# Reshaping a nanobody interface with TfoX

An arginine projects from a helix of the bacterial competence protein TfoX, with hydrophobic side chains and a run of acidic residues nearby. This patch was the binding site modeled for a nanobody. All structures and binding effects described here were computed, and none was measured.

Target sequence: MRAGRKEDSYRDFVLDQLRFLGGIGCRSMFGGYGLYLGADFFGILHAGRLYFKTDEKTREKYRIRGMAPFAPSEKQVLKAYYEVPGEIVEDDELLASWAREAATCRGRGKVPSREKG

Starting nanobody: QVQLVESGGGLVQAGGSLRLSCAASGSTFRPLFRGWYRQAPGKERELVAAISSNGRTYYADSVKGRFTISRDNAKNTVYLQMNSLKPEDTAVYYCNFEAVRRVNGRRSLVNYWGKGTPVTVSS

Predicted complex (target, then binder):
């Protein structure tokens, strides 16, 4: 069963927090949503949590705050994506800053693989 | 102006314990992150332990199970309880607070650093 109405509510909250960051796109993905800034994929909404793309320079600040990488299944961990700390999500200016940074991360910038329903 | 003052360092025998304290003075602010770093002679500064505003903690692998970070929000203070100390823990220990400040009209995270407190663990 797909995570639906709870994720839709959290999605709306996150998009509202990012409302001043012009050019935000949100596309459905299996089990959640992908977030874009213009053409740049930068984030994942999944199961009521927000994850941002990271690279070698940006990842440490997530890890030292106790955040875990995105693990959509027991067998798959997307180590380029880390959960955004709640205290950042709740501050719209800090969230926007971290989102802009995430959109500039280039390493493996591919959209996460699709998951079967 | 915010200043961080560390205390509690000193000389201790291997296997011993020390408790470091770091207090912010000079103003009220809301740190989102408090950390302890250390730097041994000839080495780069490394994060040892950290605690976020909601209480989540981080520890370097080298200190897990021996060190405990804690905080007192009312006093703007962070502590590091260091047990089972080893000679390899010898370093200057620095506290770091990361707090929200408005810079050029927008909120940003700004880092504040103490001057450091030396810890020597004799073998």

Numbering is sequential along each chain, rather than by an antibody scheme. Initially, the nanobody's Phe33 rested on that arginine, target Arg65, and its Glu98 formed a salt bridge with it. The nanobody's Arg107 engaged the target's Asp91, Asp92 and Glu93. Every mutation below was in the nanobody, and each variant was built from and compared with the best design so far, called the reference.

## Phenylalanine 33 to isoleucine, serine 108 to threonine

For this pair, the model expected binding to fall. In CDR1, Ile33 lay against target Ile64 and Arg65, as the ring had, while position 108 in CDR3 still only grazed target Leu94. The nanobody's Leu109 reached target Trp98, but its Arg107 lost salt bridges to Asp92 and Glu93, which may explain the decline.

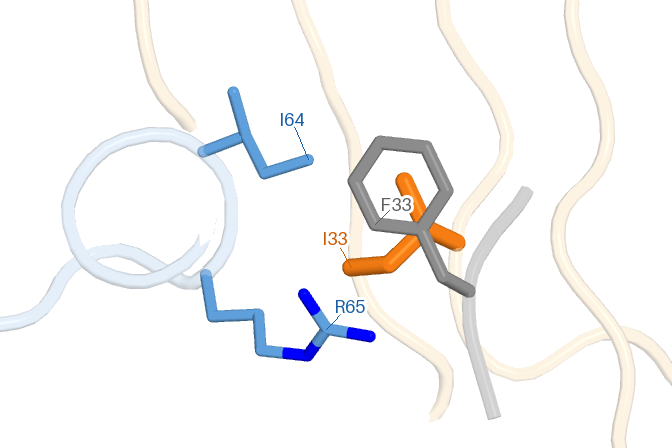
Phenylalanine 33 to isoleucine beside target Ile64 and Arg65, with the old side chain gray, the new one orange and target residues blue. The close-ups each come from a single predicted structure, whose polar contacts are dashed; a bond that most other predictions lack is treated as absent in the text.

## Leucine 32 to glutamine, phenylalanine 33 to serine

If these mutations were made, binding would probably be severely compromised. No reliable binding arrangement emerged. Both replaced hydrophobic CDR1 side chains with polar ones, and serine was plausibly too small to cover target Ile64 and the hydrocarbon stem of Arg65.

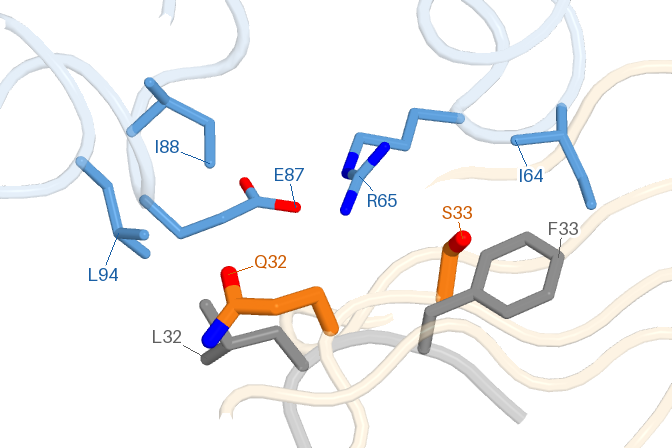
Leucine 32 to glutamine and phenylalanine 33 to serine, with target Ile64, Arg65, Glu87 and Leu94.

## Serine 52 to lysine, arginine 56 to leucine

The predicted effect of these CDR2 mutations was strongly detrimental, and the nanobody could not be placed with confidence. Arg56 had touched target Met67 and paired with Glu87, an ionic interaction unavailable to leucine. Lysine may also have been too long for a position that held a small serine near Glu87.

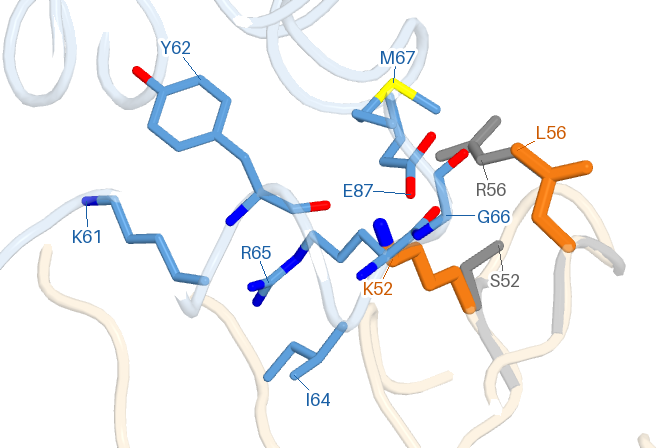
Serine 52 to lysine and arginine 56 to leucine, overlaid on the reference pose near target Arg65, Met67 and Glu87.

## Leucine 32 to serine, serine 108 to aspartate

In this variant, the modeled interaction was greatly weakened, with no dependable pose. Leu32 had only brushed target Glu87 and Leu94, and Ser108 only Leu94, so their contacts explained little. Leucine may have supported the shape of CDR1.

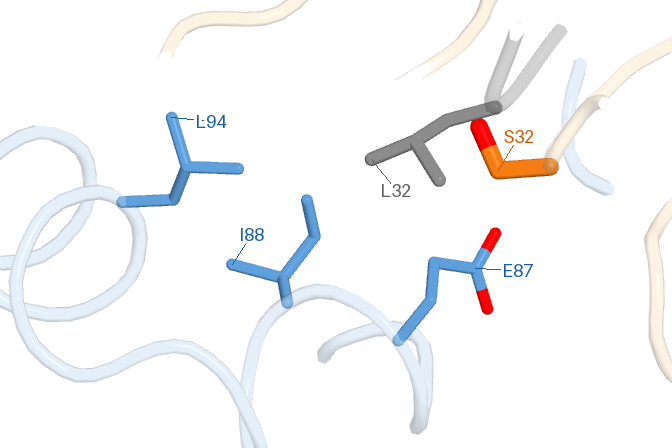
Leucine 32 to serine, with target Glu87, Ile88 and Leu94.

## Threonine 57 to aspartate, glutamate 98 to arginine

Relative to the reference, predicted affinity was sharply lowered, and the pose became uncertain. Thr57 in CDR2 had made only glancing contact with target Gly66, but Glu98 in CDR3 had paired with target Arg65. Reversing that charge probably turned attraction into repulsion, although it was not tested alone.

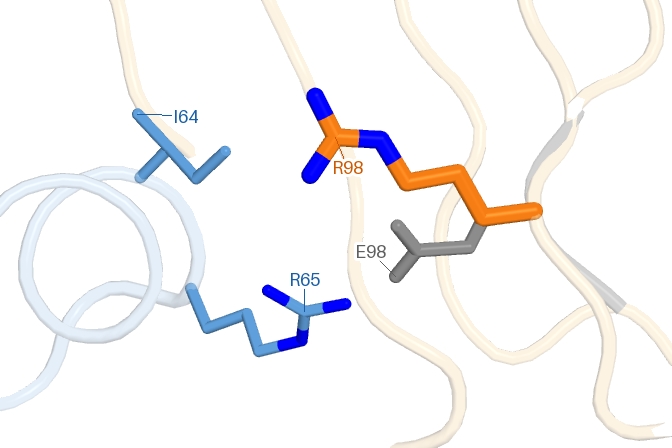
Glutamate 98 to arginine, overlaid on the reference pose beside target Ile64 and Arg65.

## Serine 53 to aspartate, serine 108 to valine

The model expected binding to fall with these mutations. Ser53 in CDR2 had sat close to target Glu87, whereas Asp53 kept no stable contact, as might be expected between like charges. Val108 remained peripheral, and the nanobody's Arg107 lost its salt bridge to target Asp92.

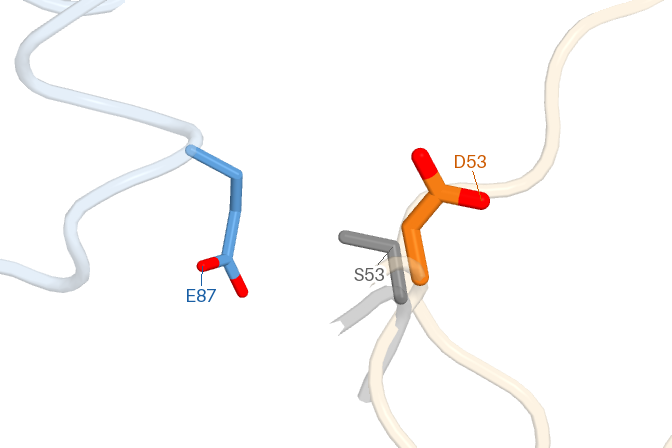
Serine 53 to aspartate, with target Glu87.

## Arginine 56 to tyrosine, serine 108 to lysine

With this pair, binding would probably be improved. Position 56 gave up target Met67 and the Glu87 salt bridge, and instead lay along Ile64, Arg65 and Gly66. A flat ring may suit this stretch, where glycine leaves the backbone accessible. Lys108 only skimmed target Leu94, while the nanobody's Leu109 gained contact with Trp98. This variant became the reference.

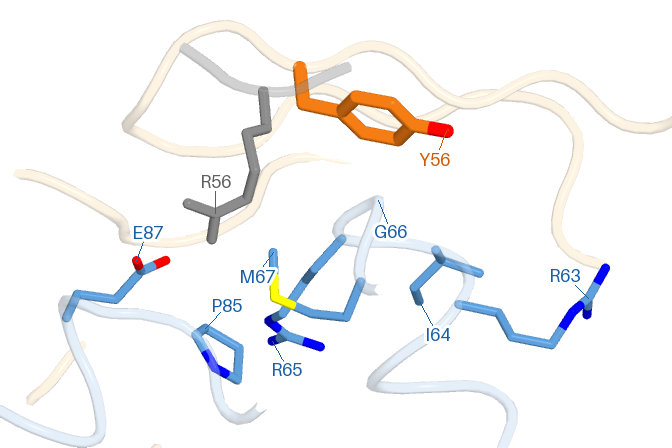
Arginine 56 to tyrosine, with target Ile64, Arg65, Gly66, Met67 and Glu87.

## Phenylalanine 29 to leucine, phenylalanine 33 to valine

The computed effect of these CDR1 mutations was favorable. Position 29 had no lasting target contact in either form, and Val33 still met target Ile64 and Arg65. The nanobody's Ser52 settled against Arg65, while its framework Leu47 left Ile64. Valine may have allowed a closer fit, though the similar isoleucine had fared worse in another background. Both mutations were kept.

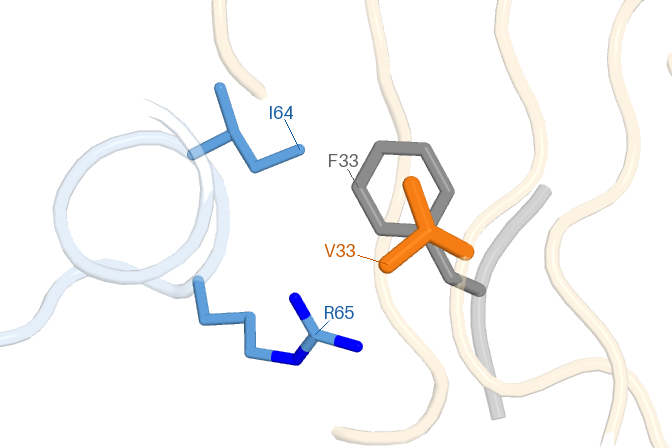
Phenylalanine 33 to valine, with target Ile64 and Arg65.

## Proline 31 to valine, serine 52 to alanine, arginine 101 to aspartate, leucine 109 to isoleucine

In this variant, the predicted interaction was strengthened. Positions 31 in CDR1 and 101 in CDR3 had no consistent target contact before or after. Ala52 stayed against target Arg65, and Ile109 kept the hydrophobic contacts with Leu94 and Trp98. The nanobody's Asn54 gained a hydrogen bond to the Arg65 backbone, but no single change could be credited. All four mutations entered the reference.

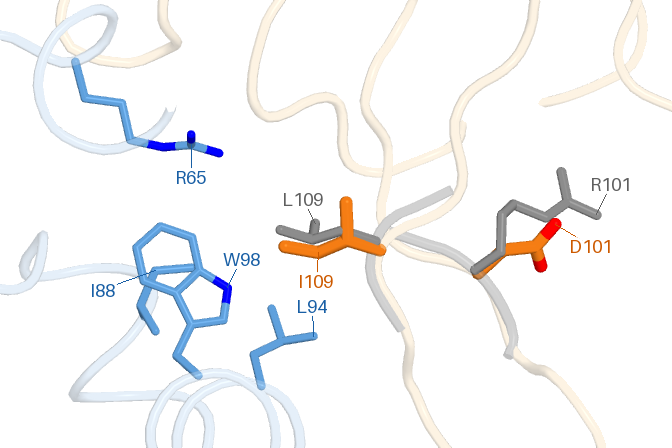
Leucine 109 to isoleucine and arginine 101 to aspartate, with target Arg65, Ile88, Leu94 and Trp98.

## Leucine 32 to methionine, arginine 106 to glycine

Predicted affinity was neither appreciably raised nor lowered. Flexible Met32 made fuller contact with target Glu87 and Leu94, but the nanobody's Ile109 lost Trp98, perhaps offsetting the gain. Position 106 in CDR3 only brushed target Glu93 either way. The reference stayed unchanged.

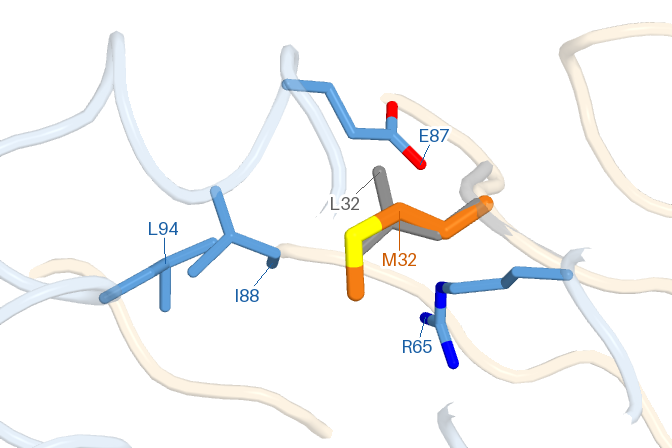
Leucine 32 to methionine, with target Arg65, Glu87, Ile88 and Leu94.

## Lysine 108 to threonine, isoleucine 109 to glutamate

For these CDR3 mutations, the model expected binding to hold. Glu109 gave up target Leu94, but formed a salt bridge with Arg65 and both touched and hydrogen-bonded to Trp98. Polar interactions apparently compensated for lost hydrophobic contact. Thr108 stayed marginal, and neither mutation was kept.

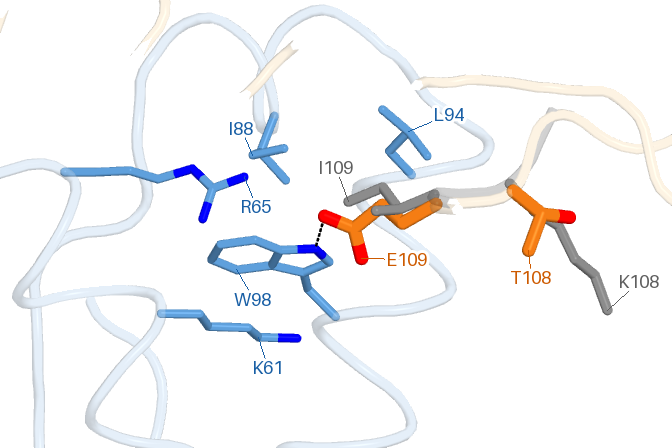
Isoleucine 109 to glutamate and lysine 108 to threonine, with target Arg65, Leu94 and Trp98.

## Leucine 32 to isoleucine, tyrosine 58 to leucine, arginine 102 to glutamine, arginine 107 to tyrosine

If these mutations were made, binding would probably be badly compromised. No trustworthy pose was found. Arg107 had formed salt bridges with target Asp91, Asp92 and Glu93, which neutral tyrosine could not replace, making it the leading suspect. The variant also removed the CDR2 ring at position 58 from target Ile64, while Leu32 and Arg102 had made only light contacts.

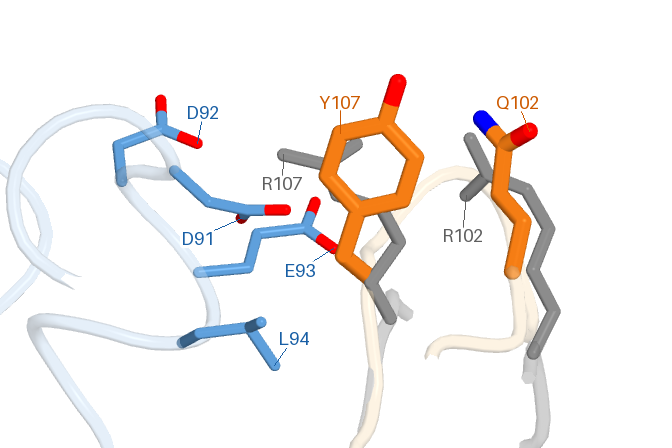
Arginine 107 to tyrosine and arginine 102 to glutamine, overlaid on the reference pose near target Asp91, Asp92 and Glu93.

## Tyrosine 58 to glutamate, valine 100 to tryptophan

The modeled effect was strongly detrimental, leaving the binding arrangement unresolved. Glutamate put a charge where Tyr58 had covered hydrophobic target Ile64. In CDR3, tryptophan added considerable bulk where Val100 had just reached target Leu94. Either could have disturbed the fit.

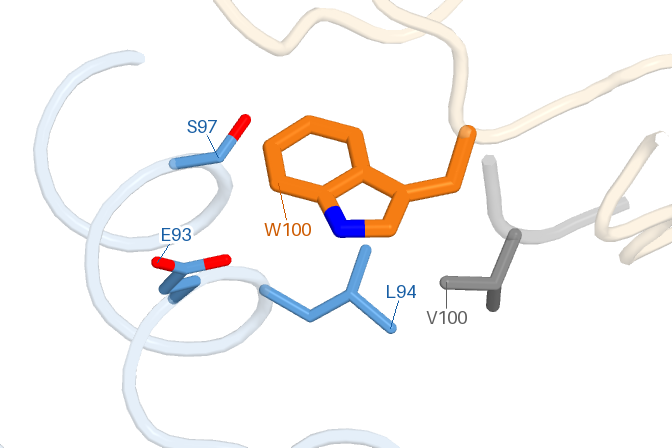
Valine 100 to tryptophan, with target Glu93, Leu94 and Ser97.

## Serine 53 to aspartate, asparagine 54 to glycine, tyrosine 58 to phenylalanine, glutamate 98 to aspartate

In this variant, the computed interaction was greatly weakened. Phe58 kept target Ile64 and added Arg63, and Asp98 still paired with Arg65. However, CDR2 lost the hydrogen bonds from Ser53 to target Glu87 and from Asn54 to the Arg65 backbone, along with Ala52's contact with Arg65. Repulsion between Asp53 and Glu87 may again have contributed.

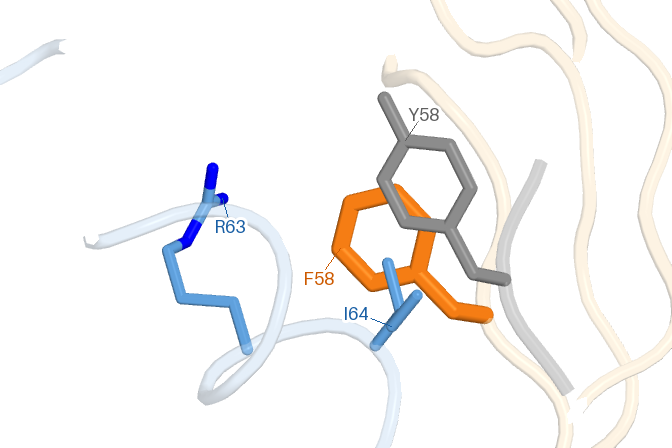
Tyrosine 58 to phenylalanine, with target Arg63 and Ile64.

## Leucine 29 to phenylalanine, asparagine 54 to aspartate, arginine 102 to leucine, lysine 108 to glutamate

Predicted affinity stayed about level with the reference. Asp54 lost the hydrogen bond to the backbone of target Arg65, suggesting that this bond was dispensable. Phe29 and Leu102 had no steady partners, and position 108 still skimmed target Leu94 despite its reversed charge. None of these mutations was carried forward.

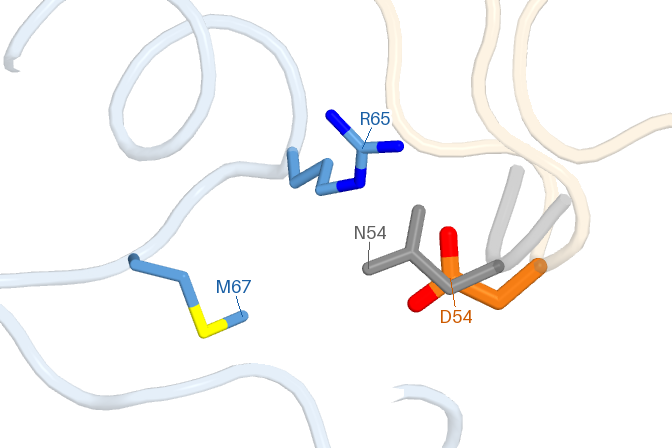
Asparagine 54 to aspartate, with target Arg65 and Met67.

## Arginine 30 to aspartate, asparagine 54 to phenylalanine

The model expected binding to fall steeply, and it offered no credible pose. Arg30 in CDR1 had formed a salt bridge with target Asp91, which an aspartate would probably repel. Phenylalanine may also have crowded the target backbone at Arg65, where Asn54 had hydrogen-bonded.

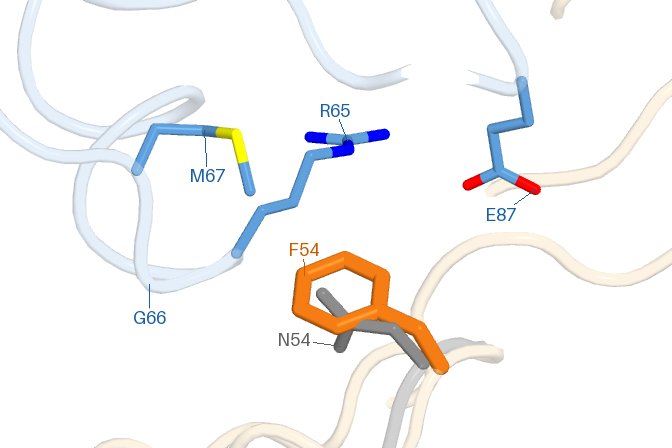
Asparagine 54 to phenylalanine, overlaid on the reference pose near target Arg65, Gly66, Met67 and Glu87.

## Serine 53 to threonine, arginine 102 to leucine

With these mutations, binding would probably be essentially untouched. Thr53 traded the hydrogen bond to target Glu87 for close nonpolar contact with the same residue. Leu102 lost only a faint contact with target Glu93. The reference was retained.

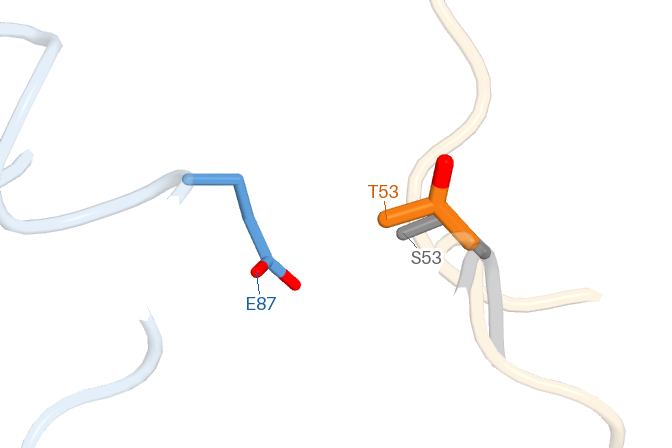
Serine 53 to threonine, with target Glu87.

## Serine 53 to glycine, valine 100 to tryptophan

The predicted effect was strongly detrimental. Gly53 lost the hydrogen bond to target Glu87. Trp100 pressed against target Glu93, Leu94 and Ser97, but the nanobody's Arg107 lost its salt bridges to Asp91 and Asp92 and its hydrogen bond involving the backbone at Glu93. The large ring probably displaced more valuable interactions than it added.

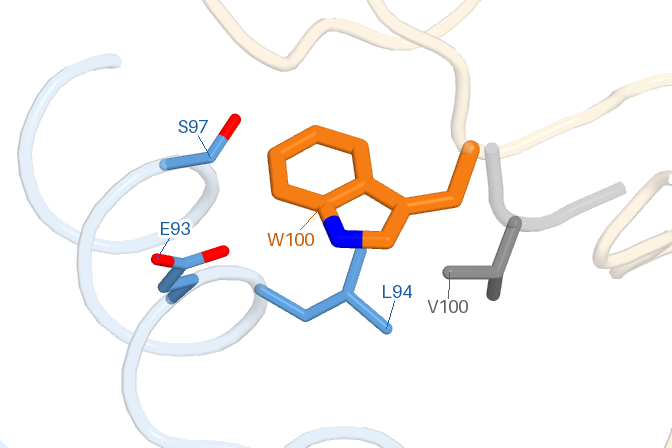
Valine 100 to tryptophan, with target Glu93, Leu94 and Ser97.

## What the predictions favor against TfoX

The best design carried Leu29, Val31, Val33, Ala52, Tyr56, Asp101, Lys108 and Ile109. It had a confidently modeled interface and was predicted to bind far better than the starting nanobody.

Final nanobody: QVQLVESGGGLVQAGGSLRLSCAASGSTLRVLVRGWYRQAPGKERELVAAIASNGYTYYADSVKGRFTISRDNAKNTVYLQMNSLKPEDTAVYYCNFEAVDRVNGRRKIVNYWGKGTPVTVSS

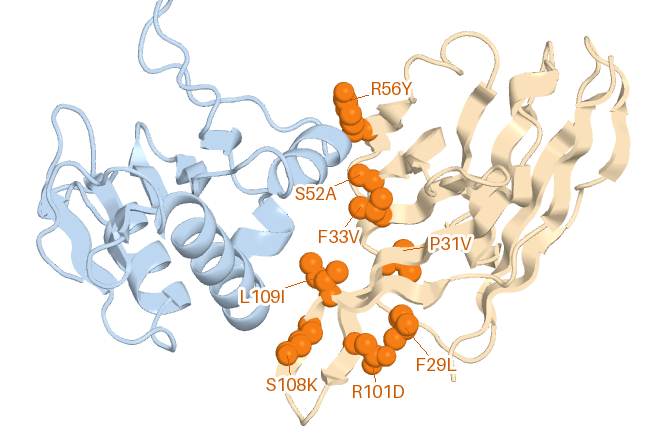
The final complex, with the target pale blue, the nanobody pale orange and side chains that differ from the start as orange spheres.

Around target Ile64 and Arg65, the predictions favored close coverage by the nanobody: compact Val33 and Ala52, aromatic rings at 56 and 58, and an acid at 98 to pair with the arginine. The target's Asp91 to Glu93 stretch called for positive charge, supplied by Arg107 and Arg30. A small, neutral hydroxyl side chain at 53 suited target Glu87. Position 109 met target Trp98 with either a hydrophobic side chain or a glutamate that also reached Arg65, while 102, 106 and 108 tolerated change.

The predictions argued against small or polar replacements for the hydrophobic pair at 32 and 33, acids at 30, 53 or 58, positive charge at 98, and bulk at 52, 54 or 100. Because the mutations came in combinations, each of these preferences remains an inference.